User: The target is [ribosomal protein bS18]-alanine N-acetyltransferase from Catenovulum agarivorans.

Target sequence: MIDIVCLQAHHLPQILEIEQQSQPDPWSQALFMSSLSPRYNNLVALEAGEVLGFLVSDWVCNEACLMNICVAPQHRKMGVAQALHQSLIARLLLKHTDKIWLEVRASNTQAQALYKKIGYQNIAQRKNYYAATASAPQEDAIIMELNLSKMQ

Starting binder: SDDYSGLSDEEKEEILEAAIRYILNQAEDNIEDIIEEILESDDDLSDEEKIELIEDYIEAILRLVQYKILEVISKLLGSEVVNLDFIKR

Predicted starting complex, target first:
Amino acid sequence: MIDIVCLQAHHLPQILEIEQQSQPDPWSQALFMSSLSPRYNNLVALEAGEVLGFLVSDWVCNEACLMNICVAPQHRKMGVAQALHQSLIARLLLKHTDKIWLEVRASNTQAQALYKKIGYQNIAQRKNYYAATASAPQEDAIIMELNLSKMQ
Amino acid sequence: SDDYSGLSDEEKEEILEAAIRYILNQAEDNIEDIIEEILESDDDLSDEEKIELIEDYIEAILRLVQYKILEVISKLLGSEVVNLDFIKR
């Protein structure tokens, strides 16, 4: 049974490991710590005490930004990312949120397909938004949004 | 999506200018409201902690302003790739 709960500081060690395994430009511990402030809606997916995945989302002026979402490689294709995102939507609807928006690498077609399945639409592309790293070249960001005001 | 195809370049420019003005005015109001809320909050935050929180919220609002401007530009231009070389971060 997969439980979706609020992200707490004690989850960070497992979250950092998942981030390092999954991202070409992983977030630092300092960045995760800064996301523990009151304006964030952060979630973890748990099974038997193990963190399967997480998301970080901020909220300001009735709009949310999905800033990070990762699933541990060994737990992918189990619907964990979709479950995390559906729980986020449910929480944001209670906060009368108008939209969720996000930025995603143009090359990350798997994430884009997931966001399209959830209902996101492409709205813009920012050239050379992501700097080159040791594991990835400089690349564009696709800006996507999900309109929540139509849902309630 | 919205149909702006019948508008002249001049009409699109007027819509863009009005939208940007509205977005910036809303951002100013939101910043003022958040500053007031944090300064009036009845919590144990120090003045330094309140300043840091205000700066964090302002950064989030400015990021939202940029997103809203991109949304308007994309609607007016038919959702084409937007070159933002003049806005580098």
């Amino acid at each position: 049974m997969i439980d979706i709960v609020c992200l707490q500081a004690h989850h960070l060690p497992q979250i950092l490991e998942i981030e390092q395994q999954s991202q070409p430009d992983p977030w630092s511990q300092a960045l995760f710590m800064s996301s523990l402030s009151p304006r964030y809606n952060n979630l973890v997916a748990l099974e038997a005490g193990e963190v399967l995945g997480f998301l970080v989302s901020d909220w300001v002026c009735n709009e949310a930004c999905l800033m990070n979402i990762c699933v541990a490689p060994q737990h992918r294709k189990m619907g964990v990312a979709q479950a995390l995102h559906q729980s986020l939507i449910a929480r944001l609807l209670l906060k009368h949120t108008d939209k969720i928006w996000l930025e995603v690498r143009a090359s990350n077609t798997q994430a884009q397909a997931l966001y399209k399945k959830i209902g996101y639409q492409n709205i813009a592309q920012r050239k050379n938004y992501y700097a080159a790293t040791a594991s990835a070249p400089q690349e564009d960001a696709i800006i996507m949004e999900l309109n929540l005001s139509k849902m309630q | 999506s919205d149909d702006y195809s019948g508008l002249s370049d001049e009409e699109k420019e007027e819509i863009l200018e009005a939208a940007i003005r509205y977005i910036l005015n809303q951002a100013e109001d939101n910043i003022e409201d958040i500053i007031e809320e944090i300064l009036e909050s009845d919590d144990d935050l120090s003045d330094e902690e309140k300043i840091e929180l205000i700066e964090d919220y302002i950064e989030a609002i400015l990021r939202l302003v940029q997103y809203k401007i991109l949304e308007v530009i994309s609607k007016l231009l038919g959702s084409e790739v937007v070159n933002l070389d003049f806005i580098k971060r």

Model: Every structure and binding change discussed here is a computed prediction, not a measurement.

User: With the starting binder as the reference, evaluate p.Leu64Glu + p.Leu84Ile: better binder, worse binder, or equivalent?

Model: A far worse binder, by prediction, with no reliable pose. The binder's Leu64 rests against target Cys61 and Glu63, so glutamate there plausibly brings repulsion. Binder Leu84 only grazes target Arg126, making that edit the less likely cause.

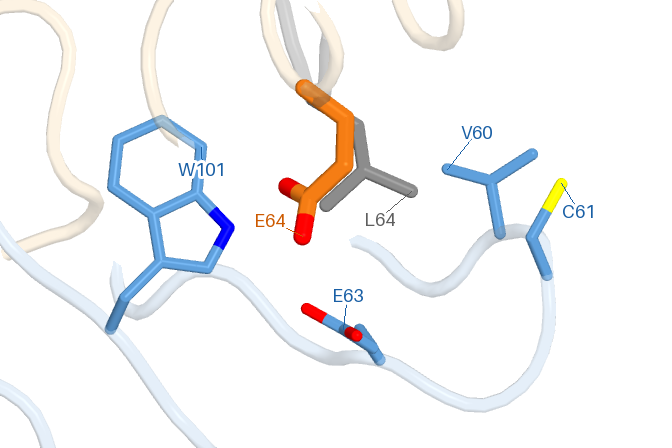
p.Leu64Glu overlaid on the reference pose near target Val60, Cys61, Glu63 and Trp101, with the old side chain gray, the new one orange and target residues blue. Throughout, dashed lines are the polar contacts of just the one model drawn; the description keeps to bonds found in a majority of the models.

User: Should I expect p.Tyr57Trp + p.Glu71Asp to leave binding intact, or change it?

Model: Expect a change for the worse. The binder's Asp71 keeps the salt bridge to target Lys99 but, being shorter, loses Ile123. Its Trp57 adds target Val60 to the existing Arg39 contact, while binder Ala60 and Ile61 lose their packing on Val60. Either edit could be responsible.

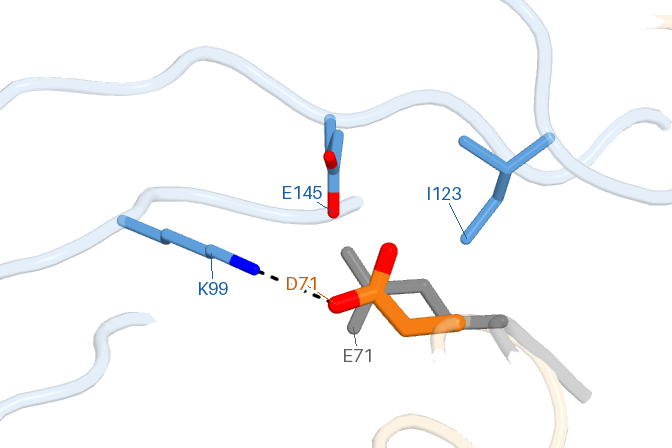
p.Glu71Asp beside target Lys99, Ile123 and Glu145.

User: How would you characterise the impact of p.Leu64Glu + p.Tyr67Arg + p.Glu71Asp + p.Leu84Glu on the bound state?

Model: It is predicted to be greatly destabilised, and no dependable pose emerges. Two of these edits come from earlier losing designs. The design also gives up the binder's Tyr67, whose ring lies against target Trp101, Ile123 and Ile143, a largely nonpolar patch that may suit arginine poorly.

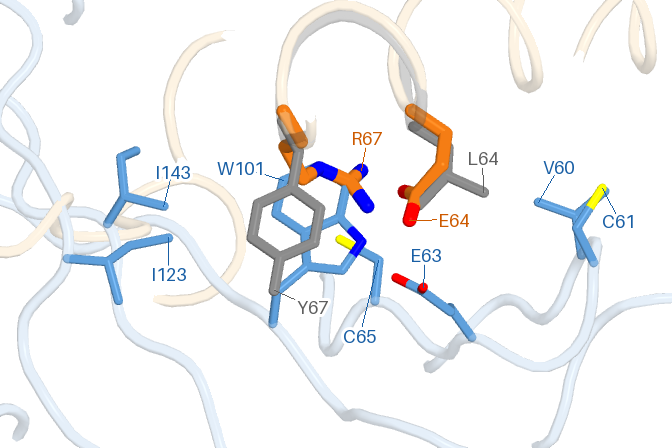
p.Tyr67Arg and p.Leu64Glu overlaid on the reference pose, near target Cys61, Glu63, Trp101, Ile123 and Ile143.

User: Is p.Tyr57Asp + p.Ala60Glu + p.Leu64Gly + p.Leu84Glu likely to hurt the interaction?

Model: Yes, it likely hurts badly, and the binder cannot be placed with confidence. In the reference, Tyr57, Ala60 and Leu64 line the binder's second helix and together cover target Arg39, Val60, Cys61 and Glu63. Two acids and a glycine probably strip away that packing.

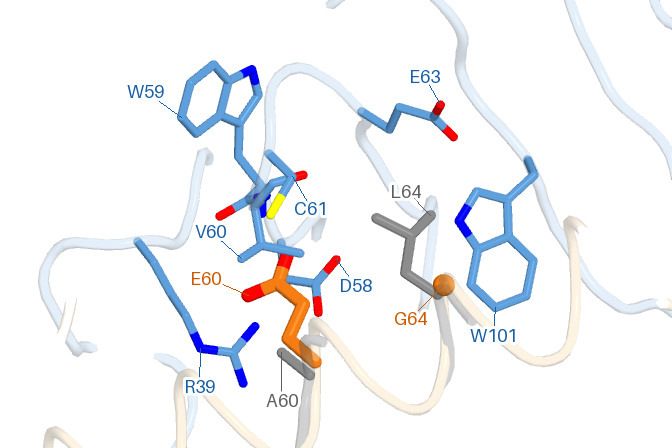
p.Leu64Gly and p.Ala60Glu overlaid on the reference pose, near target Arg39, Asp58, Val60, Cys61 and Glu63.

User: Does p.Ala27Gly + p.Glu71Lys tend to improve or spoil binding?

Model: It seems to do neither in the prediction. The binder's Glu71 pairs with target Lys99 while sitting near Glu145. Lys71 reverses this, pairing with Glu145 near Lys99, and still touches Ile123. Trading one attraction and one repulsion for their opposites may explain the tie. Gly27, in the binder's first helix, only brushes target Cys61.

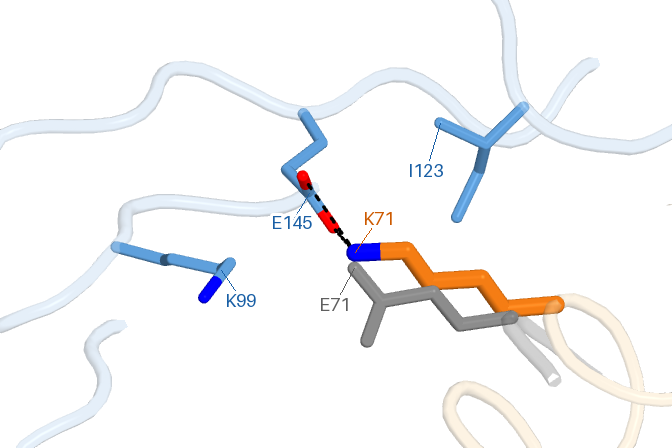
p.Glu71Lys with target Lys99, Ile123 and Glu145.

User: Is binding enhanced by p.Asp56Asn + p.Ala60Gln + p.Leu64Arg + p.Glu71Arg?

Model: No, predicted binding is sharply diminished, with no trustworthy pose. The binder gives up the charge that pairs Asp56 with target Arg39, and puts longer polar side chains where Ala60 and Leu64 meet target Val60 and Cys61. No single edit can be blamed.

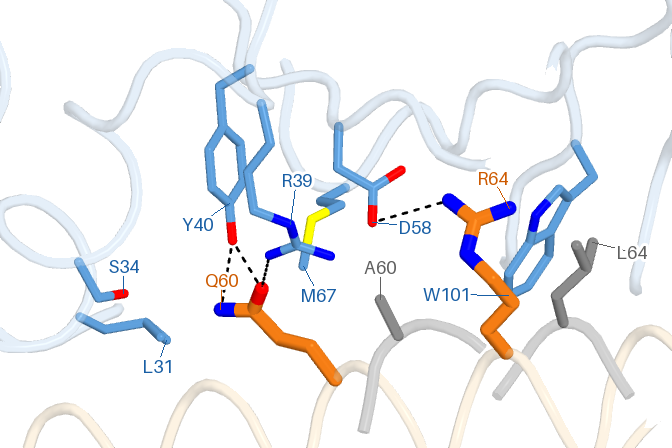
p.Leu64Arg and p.Ala60Gln with target Ser34, Arg39, Tyr40, Asp58 and Trp101.

User: Evaluate p.Glu71Lys + p.Glu80Lys: better, worse, or equivalent?

Model: A better binder, by prediction, and it becomes the reference. The binder's Lys71 again pairs with target Glu145. In its trailing loop, Glu80 has no lasting contact, whereas Lys80 makes a backbone-to-backbone hydrogen bond with target Gln125. Since Lys71 gave a tie alongside Gly27, the loop edit may matter, though Gly27 could have masked a gain.

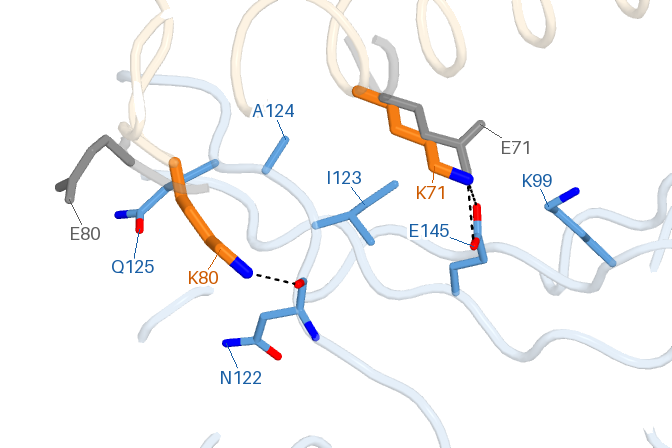
p.Glu71Lys and p.Glu80Lys with target Lys99, Ile123, Gln125 and Glu145.

User: Should I expect p.Tyr67Phe + p.Leu84Phe to preserve binding, or change it?

Model: Expect a change for the better, making this the new reference. The binder's Phe67 gives up tyrosine's hydrogen bond to target Glu145 and its Ile123 contact, keeps Trp101 and Ile143, and gains Cys65 and Glu103. Losing the hydroxyl may free the ring to settle there. In the binder's loop, Phe84 now hydrogen-bonds through its backbone to target Arg126, which also gains a salt bridge from binder Asp85. Either edit may contribute.

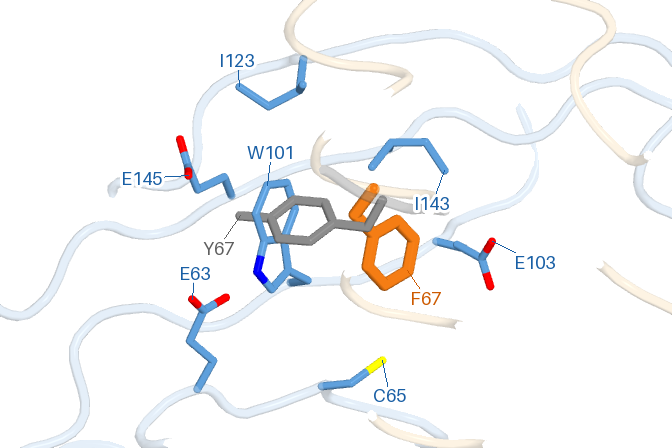
p.Tyr67Phe among target Cys65, Trp101, Glu103, Ile143 and Glu145.

User: What does p.Asp56Gln + p.Leu64Tyr do to the bound state?

Model: It is predicted to be strongly destabilised. The binder's Gln56 hydrogen-bonds to target Ser34, Ser37 and Arg39, but the salt bridge with Arg39 is gone. Its Tyr64 adds target Cys61 to leucine's Val60 and Glu63 contacts, yet binder Ile61, Phe67 and Lys68 lose target Cys61, Cys65 and Trp101, respectively. The bulky ring may be nudging the helix out of place.

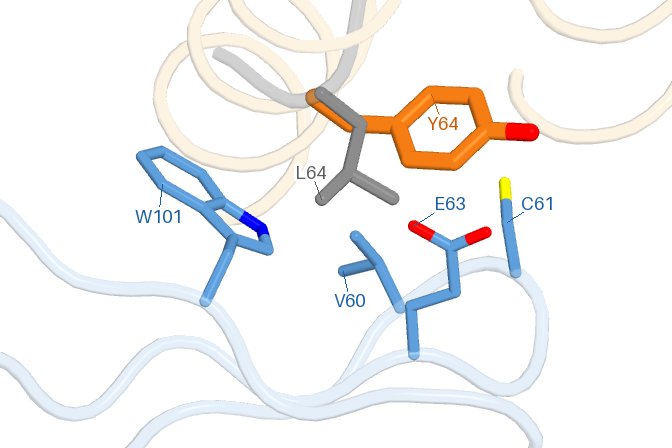
p.Leu64Tyr against target Val60, Cys61, Glu63 and Trp101.

User: Is p.Arg63Glu + p.Leu64Asn likely to hurt the interaction?

Model: Yes, severe harm is predicted, and no convincing pose remains. The binder's Arg63 pairs with target Asp58, so glutamate would turn attraction into repulsion. Its Asn64 is also shorter and more polar than the leucine that covers target Val60 and Glu63.

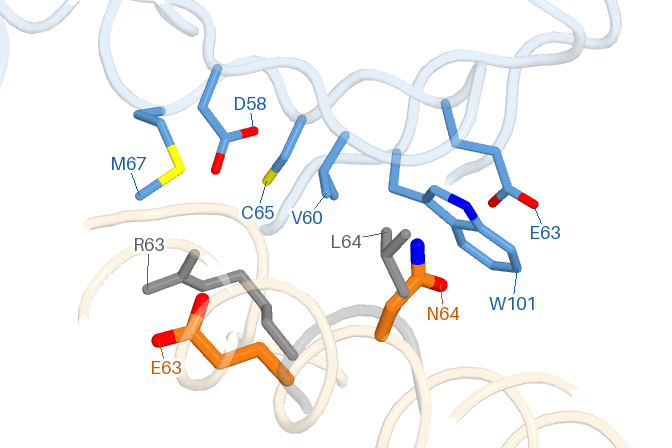
p.Leu64Asn and p.Arg63Glu overlaid on the reference pose, near target Asp58, Val60, Glu63 and Trp101.

User: Does p.Lys80Arg + p.Lys88Arg improve or spoil binding?

Model: Neither, according to the prediction. Both binder loop positions stay positive, but Arg80 loses the backbone bond to target Gln125 and Arg88 the faint touch on Tyr129. Binder Val82 also loses its backbone bonds to target Gln125 and Lys127. The tie suggests these loop contacts are not individually essential.

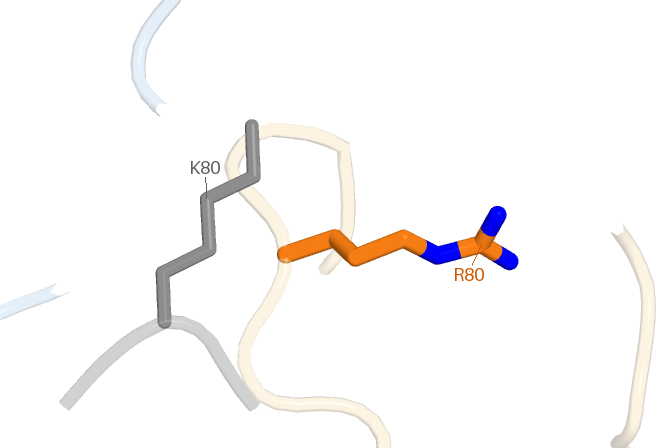
p.Lys80Arg with the old binder overlaid on the new pose, and no target residue near enough to draw.

User: Is binding enhanced by p.Arg63Met + p.Lys68Arg?

Model: No, it is predicted to be diminished. The binder's Met63 cannot pair with target Asp58 and only skims Trp101. Its Arg68 keeps the salt bridge to target Glu63 but loses lysine's packing on Trp101. Binder Phe67 also slips off target Cys65 and Glu103, so the cost may be spread over several contacts.

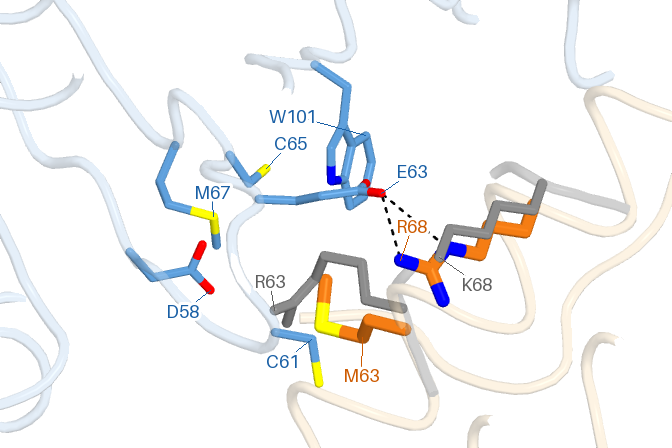
p.Arg63Met and p.Lys68Arg near target Asp58, Glu63, Cys65 and Trp101.

User: Evaluate p.Tyr4Phe + p.Tyr57Phe + p.Phe67Tyr + p.Val81Asp: better, worse, or equivalent?

Model: Worse, by prediction. The binder's Tyr67 regains target Glu145 and Ile123 but leaves Cys65 and Glu103. Its Phe57 keeps target Arg39 and loses Val60, while Asp81 abandons valine's packing on target Gln125 and Lys127. Binder position 4 has no steady contact either way. The result fits a preference for Phe67 without isolating it.

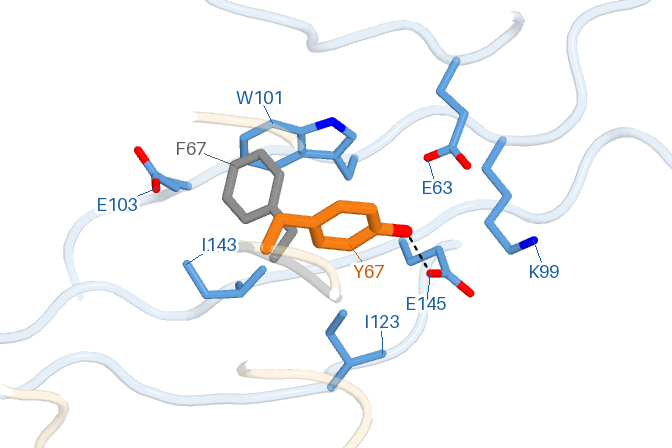
p.Phe67Tyr among target Trp101, Glu103, Ile123, Ile143 and Glu145.

User: Should I expect p.Ile51Glu + p.Ala60Gly + p.Leu70Ile + p.Asp85His to leave binding intact, or change it?

Model: Expect it to change for the better, so this design becomes the reference. The binder's Ile70 keeps target Arg126 and adds Ile143. Its Gly60 gives up packing on target Val60 but may let the helix approach more closely, since binder Leu53 now reaches target Pro38 and binder Asp56 hydrogen-bonds to target Ser37 and Arg39. The gain comes despite binder His85 losing the salt bridge to target Arg126. Binder Glu51 makes no steady contact, and no edit earns sole credit.

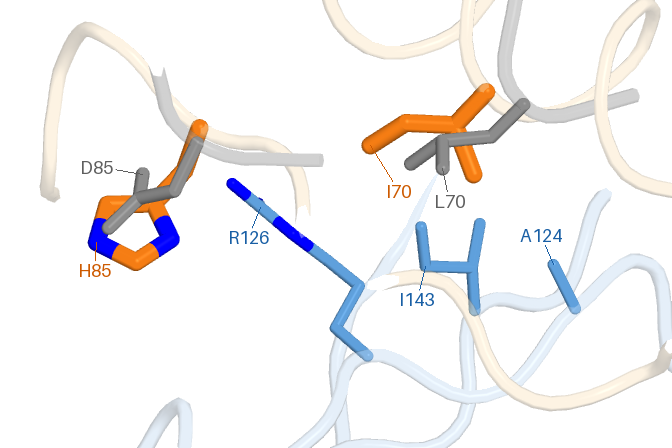
p.Leu70Ile and p.Asp85His with target Ala124, Arg126 and Ile143.

User: How would you characterise the impact of p.Ala27Gly + p.Gln66Asp on the bound state?

Model: It is heavily destabilised in the prediction, leaving no credible pose. The binder's Gln66 both hydrogen-bonds to target Arg126 and lies against it. Aspartate offers a complementary charge but may be too short to do either. Since binder Gly27 appeared in an earlier tie, Asp66 is the stronger suspect, although both residues can weaken a helix.

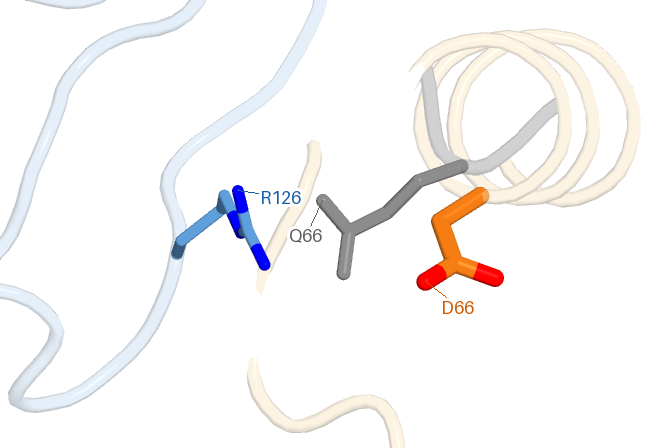
p.Gln66Asp overlaid on the reference pose beside target Arg126.

User: Is p.Leu64Arg + p.Phe67Tyr + p.Ile70Leu + p.His85Asp likely to hurt the interaction?

Model: No, the predicted interaction stays about the same. The binder's Arg64 keeps leucine's contacts with target Val60 and Glu63, adds Trp101, and takes over the Asp58 salt bridge from binder Arg63. Position 64 can therefore hold a charge, perhaps when the side chain is long enough to pack and find a partner. The three reversions restore bonds to target Glu145 and Arg126 but give up contacts including Ile143.

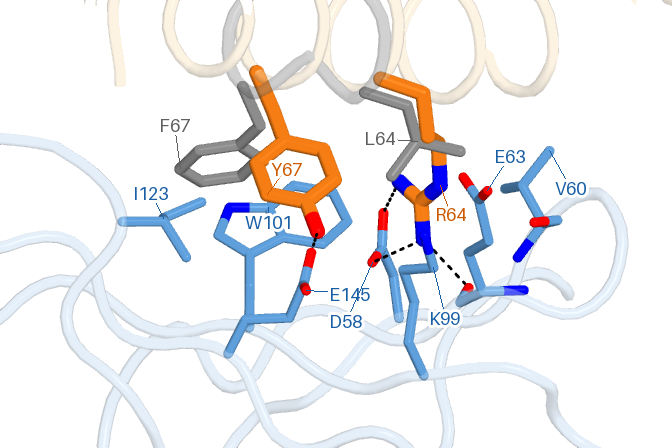
p.Leu64Arg and p.Phe67Tyr with target Asp58, Val60, Glu63, Trp101 and Glu145.

User: Does p.Ile61Val + p.Arg63Phe + p.Phe67Leu + p.Ser74Trp tend to improve or spoil binding?

Model: Neither, going by the prediction. The binder's Val61 loosens its hold on target Val60 and Cys61, and its Leu67 retains only Trp101. Binder Phe63 loses the pairing with target Asp58 and the repulsion from Arg39, while still covering Cys65 and Met67. Binder Trp74 trades a hydrogen bond to the backbone of target Ile123 for packing on Ala124 and Gln125. That new packing may offset the losses.

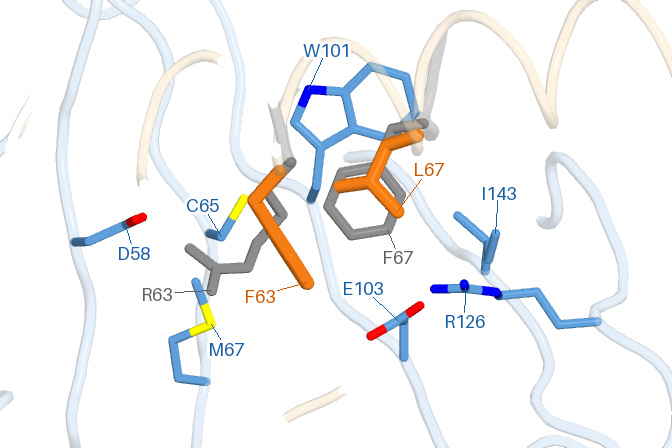
p.Phe67Leu and p.Arg63Phe near target Asp58, Cys65, Met67, Trp101 and Ile143.

User: Which design is best overall?

Model: It is the current reference, carrying p.Ile51Glu + p.Ala60Gly + p.Tyr67Phe + p.Leu70Ile + p.Glu71Lys + p.Glu80Lys + p.Leu84Phe + p.Asp85His. It is predicted to bind far better than the starting binder, with a confidently modelled interface.

Final binder: SDDYSGLSDEEKEEILEAAIRYILNQAEDNIEDIIEEILESDDDLSDEEKEELIEDYIEGILRLVQFKIIKVISKLLGSKVVNFHFIKR

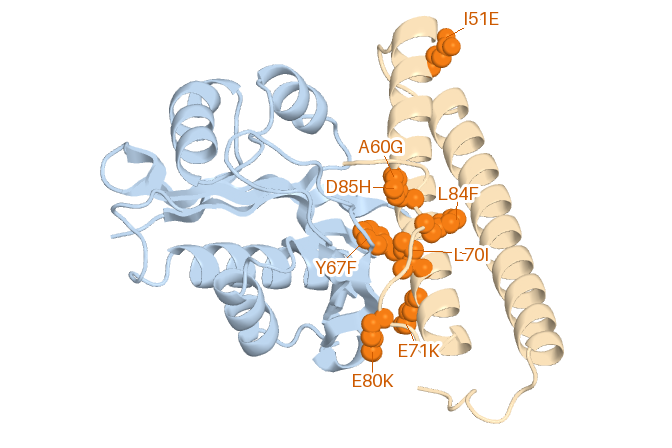
The final complex, with the target pale blue, the binder pale orange and side chains that differ from the start as orange spheres.

User: What does this target want from a binder?

Model: The predictions favor a helix laid across the target's strands, though every lesson comes from combined edits. At its centre they favor binder Phe67 and Ile70 over the patch around target Trp101 and Ile143, with Leu64 and Ile61 on target Val60. Tyrosine or leucine at binder position 67, and arginine at 64, are tolerated in some combinations.

Around that core, they favor binder Asp56 and Tyr57 against target Arg39, a small residue at binder position 60, and binder Gln66 on target Arg126. Binder Arg63, Lys68 and Lys71 pair with target Asp58, Glu63 and Glu145, respectively, although phenylalanine can stand in at 63 alongside other edits. The binder's loop adds Val81 packing and backbone bonds along target Gln125 to Lys127, and appears more forgiving.

The predictions disfavor designs with glutamate, glycine, asparagine or tyrosine at binder position 64, acids at 63 or 66, long polar side chains at 60, or no negative charge at 56.